# Antibody mutations against ribosomal protein bS18c

The target is the eukaryotic small ribosomal subunit protein bS18c: MNVSRNRFSPIKPDEVIDYKNINLLRKFITEQGKILPRRMTRLTAKQQRAVTRSIKQARVLGLLPFINKEG

The starting antibody Fv, numbered sequentially along each chain: VH: EVQLQQSGAELVRAGSSVKMSCKASGYSITNSFMNWVKQRPGQGLEWIGYIVAKIDDTKYNEKFKGKTTLTVDKSSSTAYMQLRSLTSEDSAVYFCARAPLGYVYKDFDYWGQGTTLTVSS VL: DIQMTQTTSSLSASLGDRVTISCRASQDIGKFLNWYQQKPDGTVSLLIYYAKRLYSGVPSRFSGSGSGTDYSLTISNLEQEDIATYFCQQDYNYPYTFGGGTKLEIK

In silico complex, binder last:
């Protein structure tokens, strides 16, 4: 899984950070389902917390994958 | 096996509305993005939008907002697309296509056979 | 909107040939690119997702490559059943958009 490339304004000003915005959220997780650390996302601390919360909520609802722990 | 069976060809008058269907079998319709795609002769494919029945979420290509309404009847495992105020520009083949939930990929892994819409003046 | 360009609209090749179909995005799409095949009867099937991943059941003579803005689909050892139109599609940002298609004919 390729990590998200951190570019100018990784989240558009009008883009909603919530569990329904799967297209946005998937950019911050790996193919294995791991949430990218802030140093790789280049999000603000507030944005990182919102993305993490939304991904975890989406996982519970079956919209995004949990971490795949293959041995 | 997963199948998407679309309703039959439609011949309708300009100015009217049409509602076409896409029946899902082999999986739960609530476990997918149900996408709709338009194909006019000699022109490429256009994404219309999707519905996610599990969370009652819809997303529309801005070009098709106001033209289209996407719905799902969970009890019949059928997705619907209504097109309103039909013109000759709406004459096309329309596909339903699913993308699975629970993955990071949003590829359309199963497509319906298409519904041909012909709008007469 | 992200524009997807397939500059070659039609391509003729012989059985057994290796052909490459190109697709260019108007911005970096992070390998969120899929390839679809539409047979002459109108049937559409997924071939490649995430630029390079071969979908289950698709013959290994199909392969995808690319990153950033430039992507390609390669068909090695061309067969009669490969007569079709090939579309690239980005699912990076809404609206999802398709290339104009490349029609492959066997001469």
């Amino acid at each position: 899984m390729n990590v998200s490339r951190n570019r100018f304004s990784p989240i558009k000003p009008d883009e909603v950070i919530d569990y329904k915005n799967i297209n946005l959220l998937r950019k911050f997780i790996t193919e294995q389902g791991k949430i990218l650390p802030r140093r790789m996302t280049r999000l603000t601390a507030k944005q990182q917390r919102a993305v993490t919360r939304s991904i975890k909520q989406a996982r519970v609802l079956g919209l995004l994958p949990f971490i795949n722990k293959e041995g | 096996e997963v199948q998407l069976q679309q309703s039959g060809a439609e011949l309708v008058r300009a100015g009217s509305s049409v509602k076409m269907s896409c029946k899902a079998s082999g999986y739960s319709i609530t476990n997918s993005f149900m996408n709709w795609v338009k194909q006019r002769p000699g022109q490429g494919l256009e994404w219309i939008g999707y519905i996610v029945a599990k969370i009652d979420d819809t997303k529309y290509n801005e070009k098709f907002k106001g033209k289209t309404t996407l719905t799902v009847d969970k009890s019949s495992s059928t997705a619907y697309m209504q097109l309103r105020s039909l013109t000759s520009e709406d004459s096309a083949v329309y596909f339903c296509a699913r993308a699975p939930l629970g993955y990071v990929y949003k590829d359309f892994d199963y497509w319906g056979q298409g519904t041909t819409l012909t709008v007469s003046s | 909107d992200i524009q997807m360009t397939q500059t070659t609209s039609s391509l003729s090749a012989s059985l057994g040939d290796r052909v490459t179909i190109s697709c260019r995005a108007s911005q970096d799409i992070g390998k969120f690119l899929n390839w679809y095949q539409q047979k002459p009867d109108g049937t559409v099937s997924l071939l490649i997702y995430y630029a390079k991943r071969l979908y289950s059941g698709v013959p290994s003579r199909f392969s995808g490559s690319g990153s950033g803005t430039d992507y390609s689909l390669t068909i090695s050892n061309l067969e009669q059943e490969d007569i079709a139109t090939y579309f690239c599609q980005q699912d990076y940002n809404y609206p999802y958009t398709f290339g104009g298609g490349t029609k492959l004919e066997i001469k």

All structures and binding outcomes here are computed predictions, not measurements.

## Step 1: light-chain F to W at position 32 and D to G at position 91

Light-chain F32 in CDR-L1 packs against target R26, which light-chain D91 in CDR-L3 holds by a salt bridge and a backbone hydrogen bond. Predicted affinity rises, and this pair becomes the baseline.

The larger W32 ring reaches both target R26 and K27, while G91 bonds through its backbone to target N23 and R26. Heavy-chain D107 takes over the salt bridge and light-chain Y96 bonds to target N23, though a few other contacts lapse. Broader aromatic packing may help, but neither mutation is tested alone.

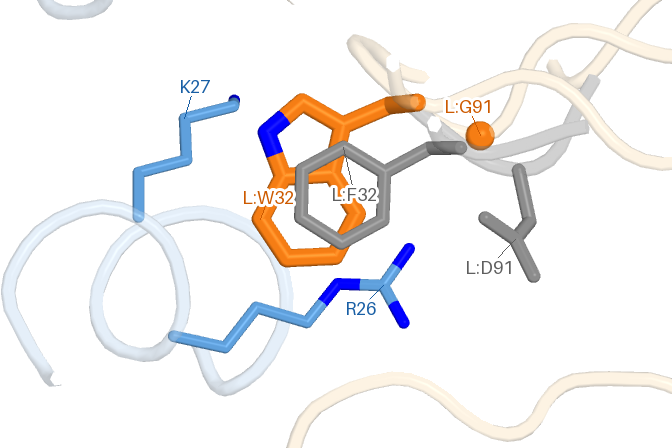
Light-chain F to W at position 32 and D to G at position 91 beside target R26 and K27, with old side chains gray, new ones orange and target residues blue. Here and below, any dashes link polar atoms that lie close in one sampled model; the text goes by what most predictions agree on, which may be fewer bonds.

## Step 2: light-chain G to S at position 30 and R to K at position 53

Light-chain G30 has no lasting contact, while R53 in CDR-L2 forms a salt bridge with target E31. Predicted affinity holds about level, so the baseline stays.

S30 is equally uninvolved, and K53 keeps the bridge and packs against target E31. Either positive side chain seems to serve.

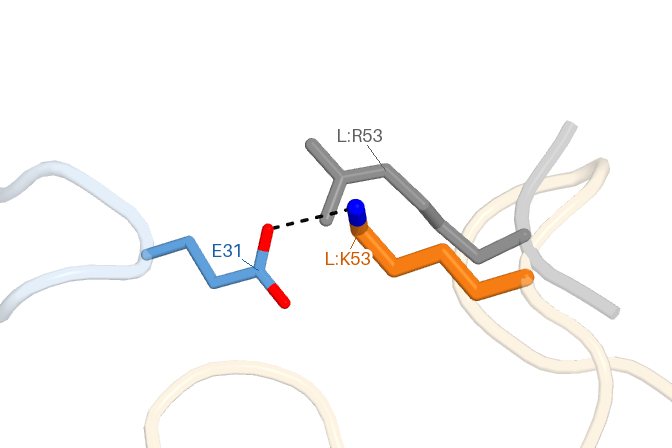
Light-chain R to K at position 53, with target E31.

## Step 3: light-chain R to T at position 53 and Y to R at position 92

Light-chain R53 pairs with target E31, and Y92 packs against target K27 and bonds to it through the backbone. The combination is computed to be strongly unfavorable.

T53 loses the bridge. R92 keeps its contacts but puts positive charge beside a lysine, and light-chain N93 stops bonding to target K27. Either charge change could be responsible.

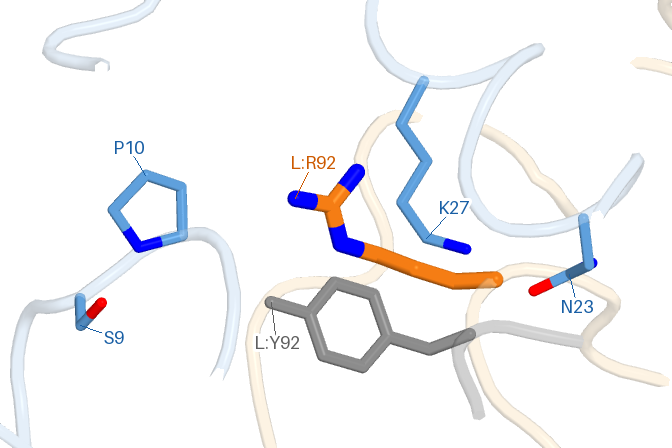
Light-chain Y to R at position 92, near target N23 and K27.

## Step 4: heavy-chain G to R at position 102 and Y to F at position 105; light-chain Y to A at position 96

In CDR-H3, heavy-chain G102 bonds backbone to backbone with target G62 and L63, and Y105 packs on target E31 and bonds to its backbone. Light-chain Y96 bonds to target N23. Predicted affinity falls sharply.

No reliable binding mode emerges. Losing two hydroxyls and crowding a close backbone approach are both plausible causes.

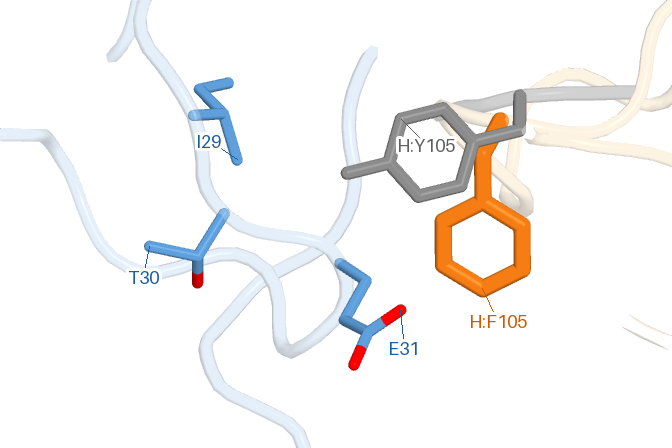
Heavy-chain Y to F at position 105, with target I29, T30 and E31.

## Step 5: heavy-chain F to N at position 33 and D to L at position 107; light-chain G to S at position 91

Heavy-chain F33 in CDR-H1 rests on target I22, heavy-chain D107 pairs with target R26, and light-chain G91 bonds to target N23 and R26. Together the mutations are computed to be highly unfavorable.

N33 and L107 make no lasting contact, S91 bonds only to target R26, and light-chain W32 leaves target K27. No single loss clearly explains the drop.

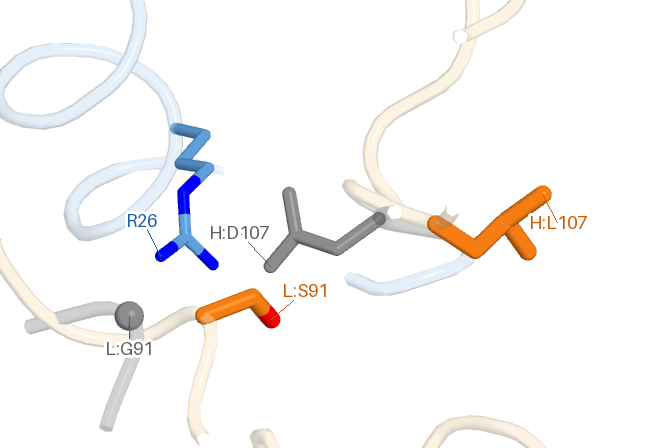
Light-chain G to S at position 91 and heavy-chain D to L at position 107, around target R26.

## Step 6: heavy-chain G to S at position 102, Y to H at position 103 and V to I at position 104

Heavy-chain G102 pairs with the target backbone, Y103 grazes target L63 through P65, and V104 packs on target P65. A steep fall in predicted affinity follows.

I104 adds contacts with target R26 and I29, but H103 disengages, the heavy-chain D107 bridge goes, and S102 loses its backbone bonds. Even a small side chain may obstruct position 102.

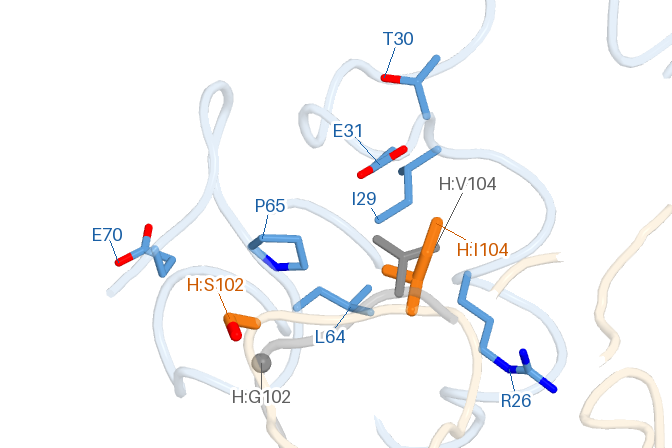
Heavy-chain G to S at position 102 and V to I at position 104, near target R26, I29 and P65.

## Step 7: heavy-chain D to S at position 107; light-chain R to S at position 53 and Y to L at position 92

Heavy-chain D107 and light-chain R53 form salt bridges with target R26 and E31 respectively, while light-chain Y92 lies against target K27. Predicted affinity falls far below the baseline.

The model cannot place this variant with confidence. Removing both charge pairs is a plausible cause, though the leucine may contribute.

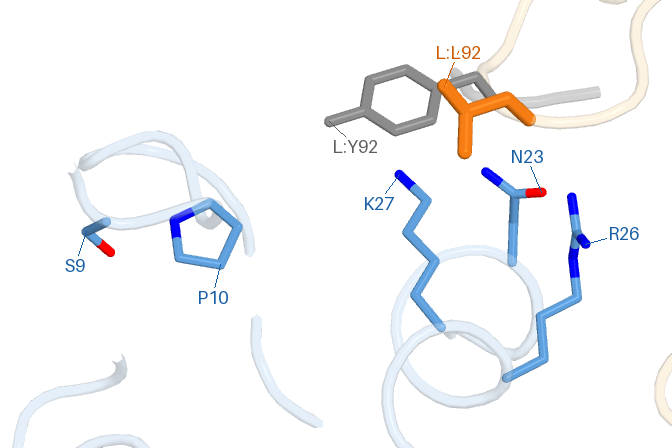
Light-chain Y to L at position 92, near target N23, R26 and K27.

## Step 8: heavy-chain Y to T at position 103; light-chain Y to E at position 94

Heavy-chain Y103 skims target L63 through P65, and light-chain Y94 packs on target N23. The pair is computed to be roughly neutral and is not kept.

T103 and E94 touch the same residues only lightly, so neither ring seems essential. The heavy-chain D107 bridge also disappears, suggesting it is dispensable when other contacts form, here including light-chain Y50 against target E31.

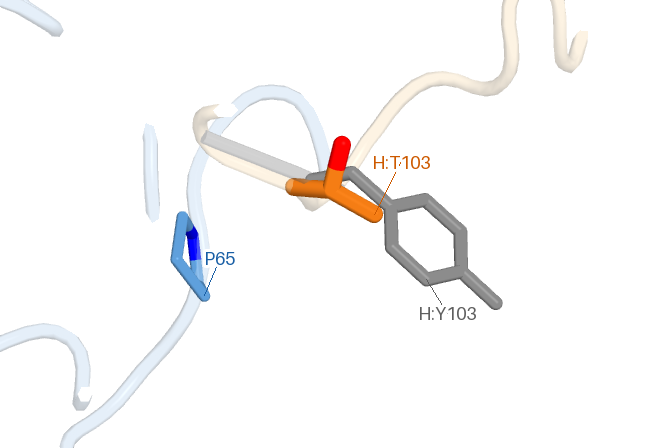
Heavy-chain Y to T at position 103, with target P65.

## Step 9: heavy-chain G to A at position 102 and Y to R at position 105; light-chain Y to L at position 92

Heavy-chain G102 bonds to target G62 and L63, heavy-chain Y105 engages target E31, and light-chain Y92 covers target K27. This set is computed to be very unfavorable.

No dependable structure results. Arginine could in principle pair with target E31, but any benefit is outweighed, perhaps by another loss of the glycine.

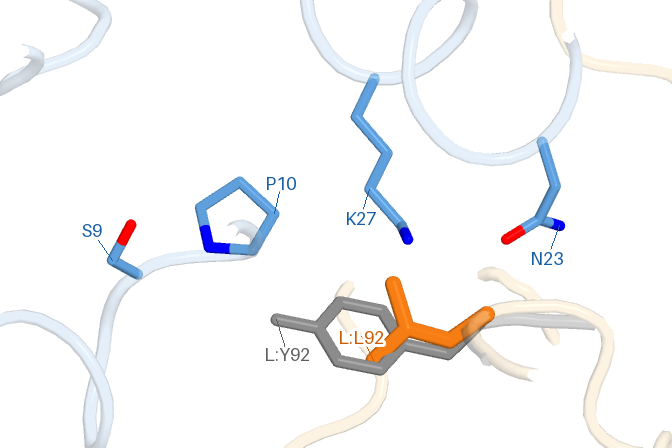
Light-chain Y to L at position 92 near target N23 and K27, with the variant laid onto the earlier design's pose.

## Step 10: heavy-chain F to S at position 33; light-chain Y to M at position 92

Heavy-chain F33 packs on target I22, and light-chain Y92 on target K27. Predicted affinity is essentially unchanged, leaving the baseline in place.

S33 gives up its contact, so that packing appears optional. M92 keeps both the backbone bond and the packing, probably because a flexible, uncharged chain can lie along the lysine.

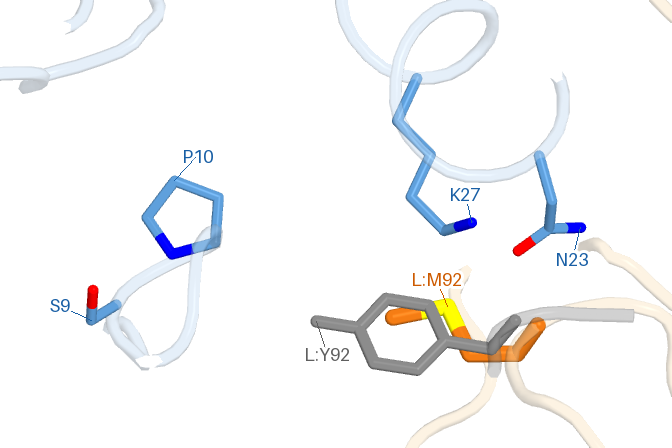
Light-chain Y to M at position 92, near target N23 and K27.

## Step 11: heavy-chain K to F at position 54; light-chain W to Q at position 32 and Y to Q at position 94

Heavy-chain K54 in CDR-H2 bonds to the backbone of target L61. Light-chain W32 packs on target R26 and K27, and Y94 on target N23. Predicted affinity falls heavily.

The complex has no trustworthy arrangement. Since position 94 tolerates glutamate, the lost lysine donor or tryptophan ring is the likelier cause.

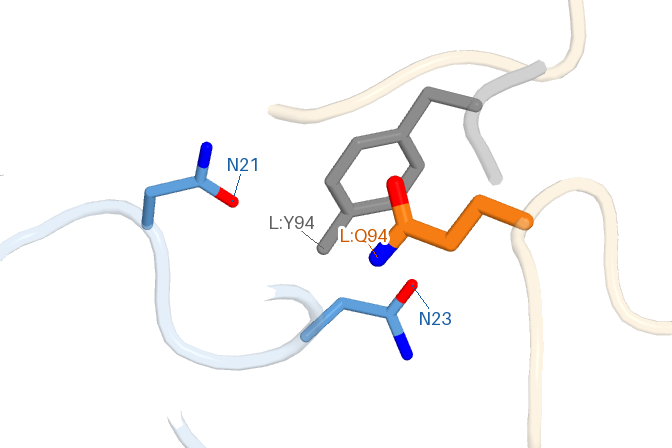
Light-chain Y to Q at position 94, with target N21 and N23.

## Step 12: heavy-chain K to R at position 54, Y to T at position 103 and K to F at position 106

Heavy-chain K54 bonds to target L61, Y103 brushes target L63 through P65, and K106 sits just at the edge of target R26. The trio is computed to be favorable and becomes the baseline.

All three replacements keep similar contacts. Heavy-chain Y105 and light-chain Y50 strengthen their modelled hold on target E31, light-chain Y92 gains a backbone bond to target R26, and the heavy-chain D107 bridge goes. F106 may relieve repulsion from target R26, but no mutation is isolated.

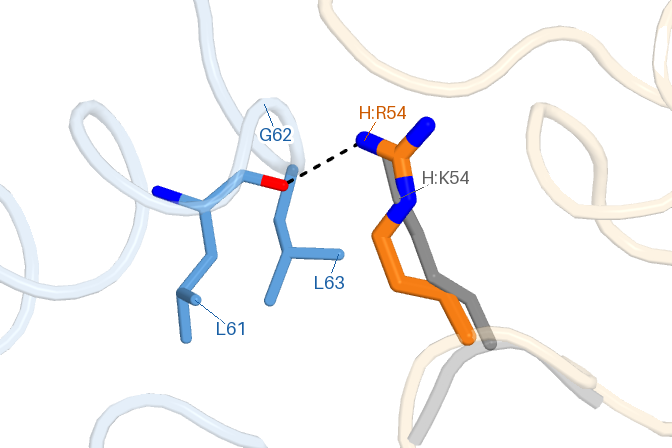
Heavy-chain K to R at position 54, with target L61, G62 and L63.

## Step 13: heavy-chain G to N at position 102; light-chain Y to I at position 96

Heavy-chain G102 bonds to target G62 and L63, and light-chain Y96 to target N23. Predicted affinity falls a long way.

N102 merely grazes target P65, and I96 makes no lasting contact. Every replacement of this glycine accompanies a large predicted loss, suggesting a tight fit, though always alongside other mutations.

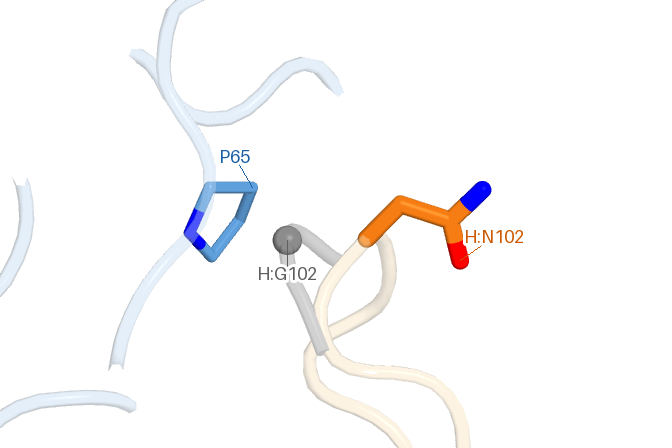
Heavy-chain G to N at position 102 near target P65, with the old binder laid onto the new pose.

## Step 14: heavy-chain F to Y at position 33 and V to I at position 104

Heavy-chain F33 contacts target I22, while V104 packs on target I29 and P65 and bonds through its backbone to target R26. Predicted affinity hardly moves, and the baseline stands.

Y33 keeps its contact, and I104 extends its packing to target R26 and E31. Isoleucine apparently fits, which points away from it as the cause in step 6.

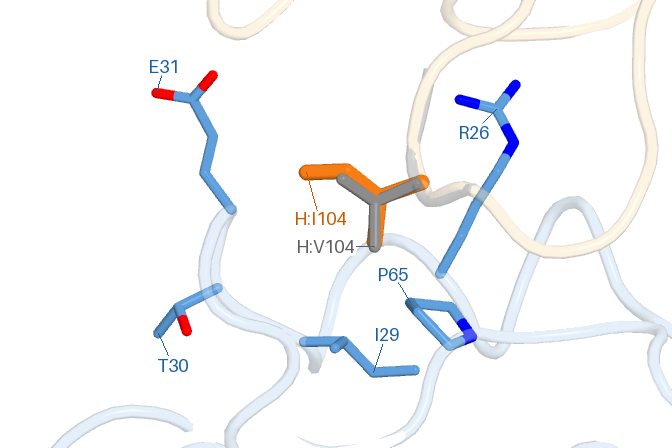
Heavy-chain V to I at position 104, among target R26, I29, E31 and P65.

## Step 15: light-chain W to Q at position 32 and R to A at position 53

Light-chain W32 now packs on target K27, and R53 pairs with target E31. The two mutations are computed to be strongly unfavorable.

Q32 only brushes target R26, and A53 loses contact. With other contacts intact, the ring, the salt bridge or both probably matter.

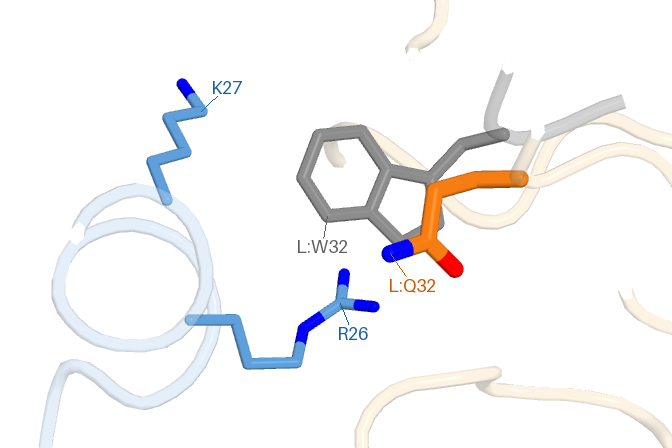
Light-chain W to Q at position 32, with target R26 and K27.

## Step 16: light-chain G to I at position 91 and Y to H at position 94

Light-chain G91 bonds through its backbone to target R26, and Y94 packs on target N23. The result is computed to be about neutral, so neither mutation carries forward.

Both contacts survive, although light-chain W32 leaves target K27. Position 91 seems to work through its backbone and need not be small.

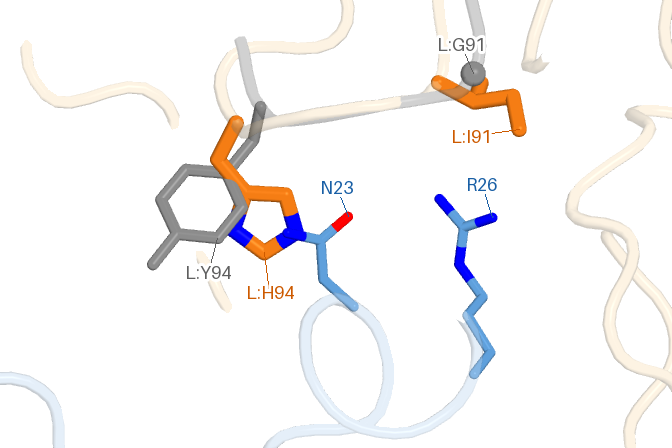
Light-chain G to I at position 91 and Y to H at position 94, with target N23 and R26.

## Step 17: heavy-chain R to F at position 54 and F to Y at position 106; light-chain Y to E at position 96

Heavy-chain R54 bonds to target L61, heavy-chain F106 skims target R26, and light-chain Y96 bonds to target N23. Here predicted affinity falls sharply.

F54 packs on target L61 but cannot donate a side-chain hydrogen bond. Y106 packs on target R26, E96 disengages, and two backbone bonds to target R26 vanish. The added packing seems a poor substitute for these polar contacts.

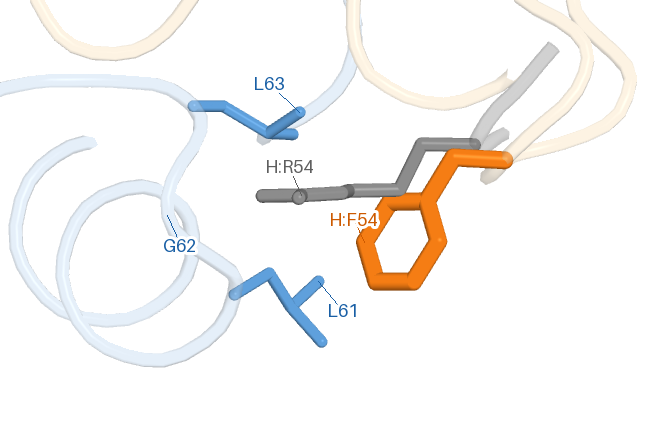
Heavy-chain R to F at position 54, with target L61, G62 and L63.

## Step 18: heavy-chain R to Y at position 54 and T to W at position 103; light-chain Y to Q at position 50

Heavy-chain R54 bonds to target L61, heavy-chain T103 lightly touches target L63 through P65, and light-chain Y50 packs on target E31. The mutations are computed to be highly unfavorable.

No convincing placement is found. An aromatic at position 54 is again suspect, though tryptophan's bulk or the lost Y50 ring could contribute.

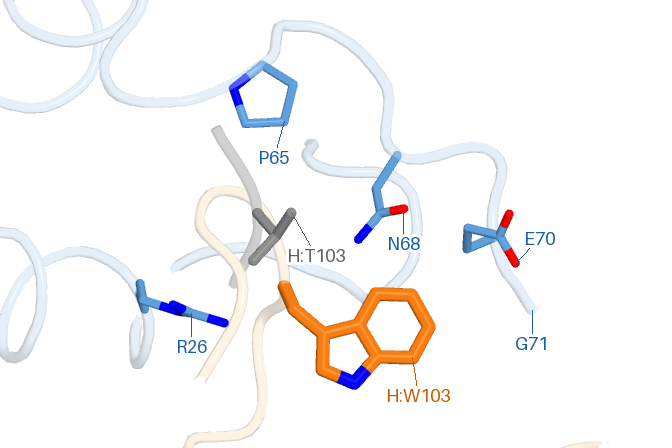
Heavy-chain T to W at position 103, near target R26, P65 and E70.

## What the predictions favor

The best design combines steps 1 and 12, with predicted affinity far above the start and a confidently modelled interface: VH: EVQLQQSGAELVRAGSSVKMSCKASGYSITNSFMNWVKQRPGQGLEWIGYIVARIDDTKYNEKFKGKTTLTVDKSSSTAYMQLRSLTSEDSAVYFCARAPLGTVYFDFDYWGQGTTLTVSS VL: DIQMTQTTSSLSASLGDRVTISCRASQDIGKWLNWYQQKPDGTVSLLIYYAKRLYSGVPSRFSGSGSGTDYSLTISNLEQEDIATYFCQQGYNYPYTFGGGTKLEIK

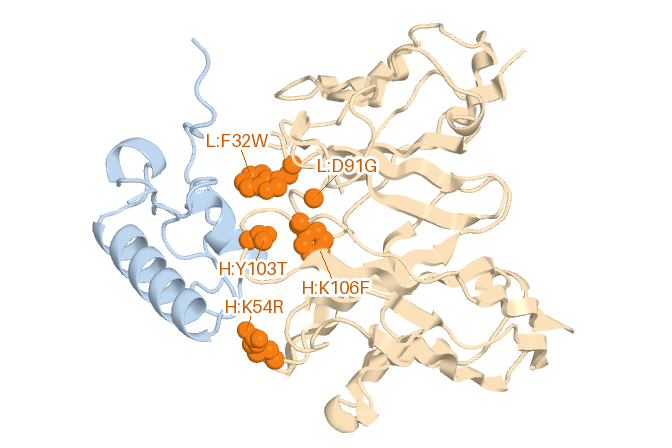
The final complex, with the target pale blue, the binder pale orange and side chains that differ from the start as orange spheres.

At the target loop from L61 to P65, the predictions favor glycine at heavy-chain 102 for backbone pairing, and arginine or lysine at heavy-chain 54 to bond to target L61. Heavy-chain I55 and L101 supply hydrophobic packing on target L63, and valine or isoleucine at heavy-chain 104 covers target I29 and P65.

Target E31 favors a positive side chain at light-chain 53, flanked by heavy-chain Y105 and light-chain Y50. Along the target helix bearing N23, R26 and K27, the preference is for an aromatic at light-chain 32, tyrosine or methionine at light-chain 92, tyrosine at light-chain 96, and backbone bonds to target R26. Heavy-chain 33 and light-chain 30, 91 and 94 tolerate some variation.

The predictions argue against any side chain at heavy-chain 102, aromatics at heavy-chain 54, removing the charge at light-chain 53, and replacing light-chain W32 with glutamine or Y96 with a nonaromatic residue. Extra positive charge beside target R26 and K27 also looks risky. All these preferences are inferred from mutations made in combination.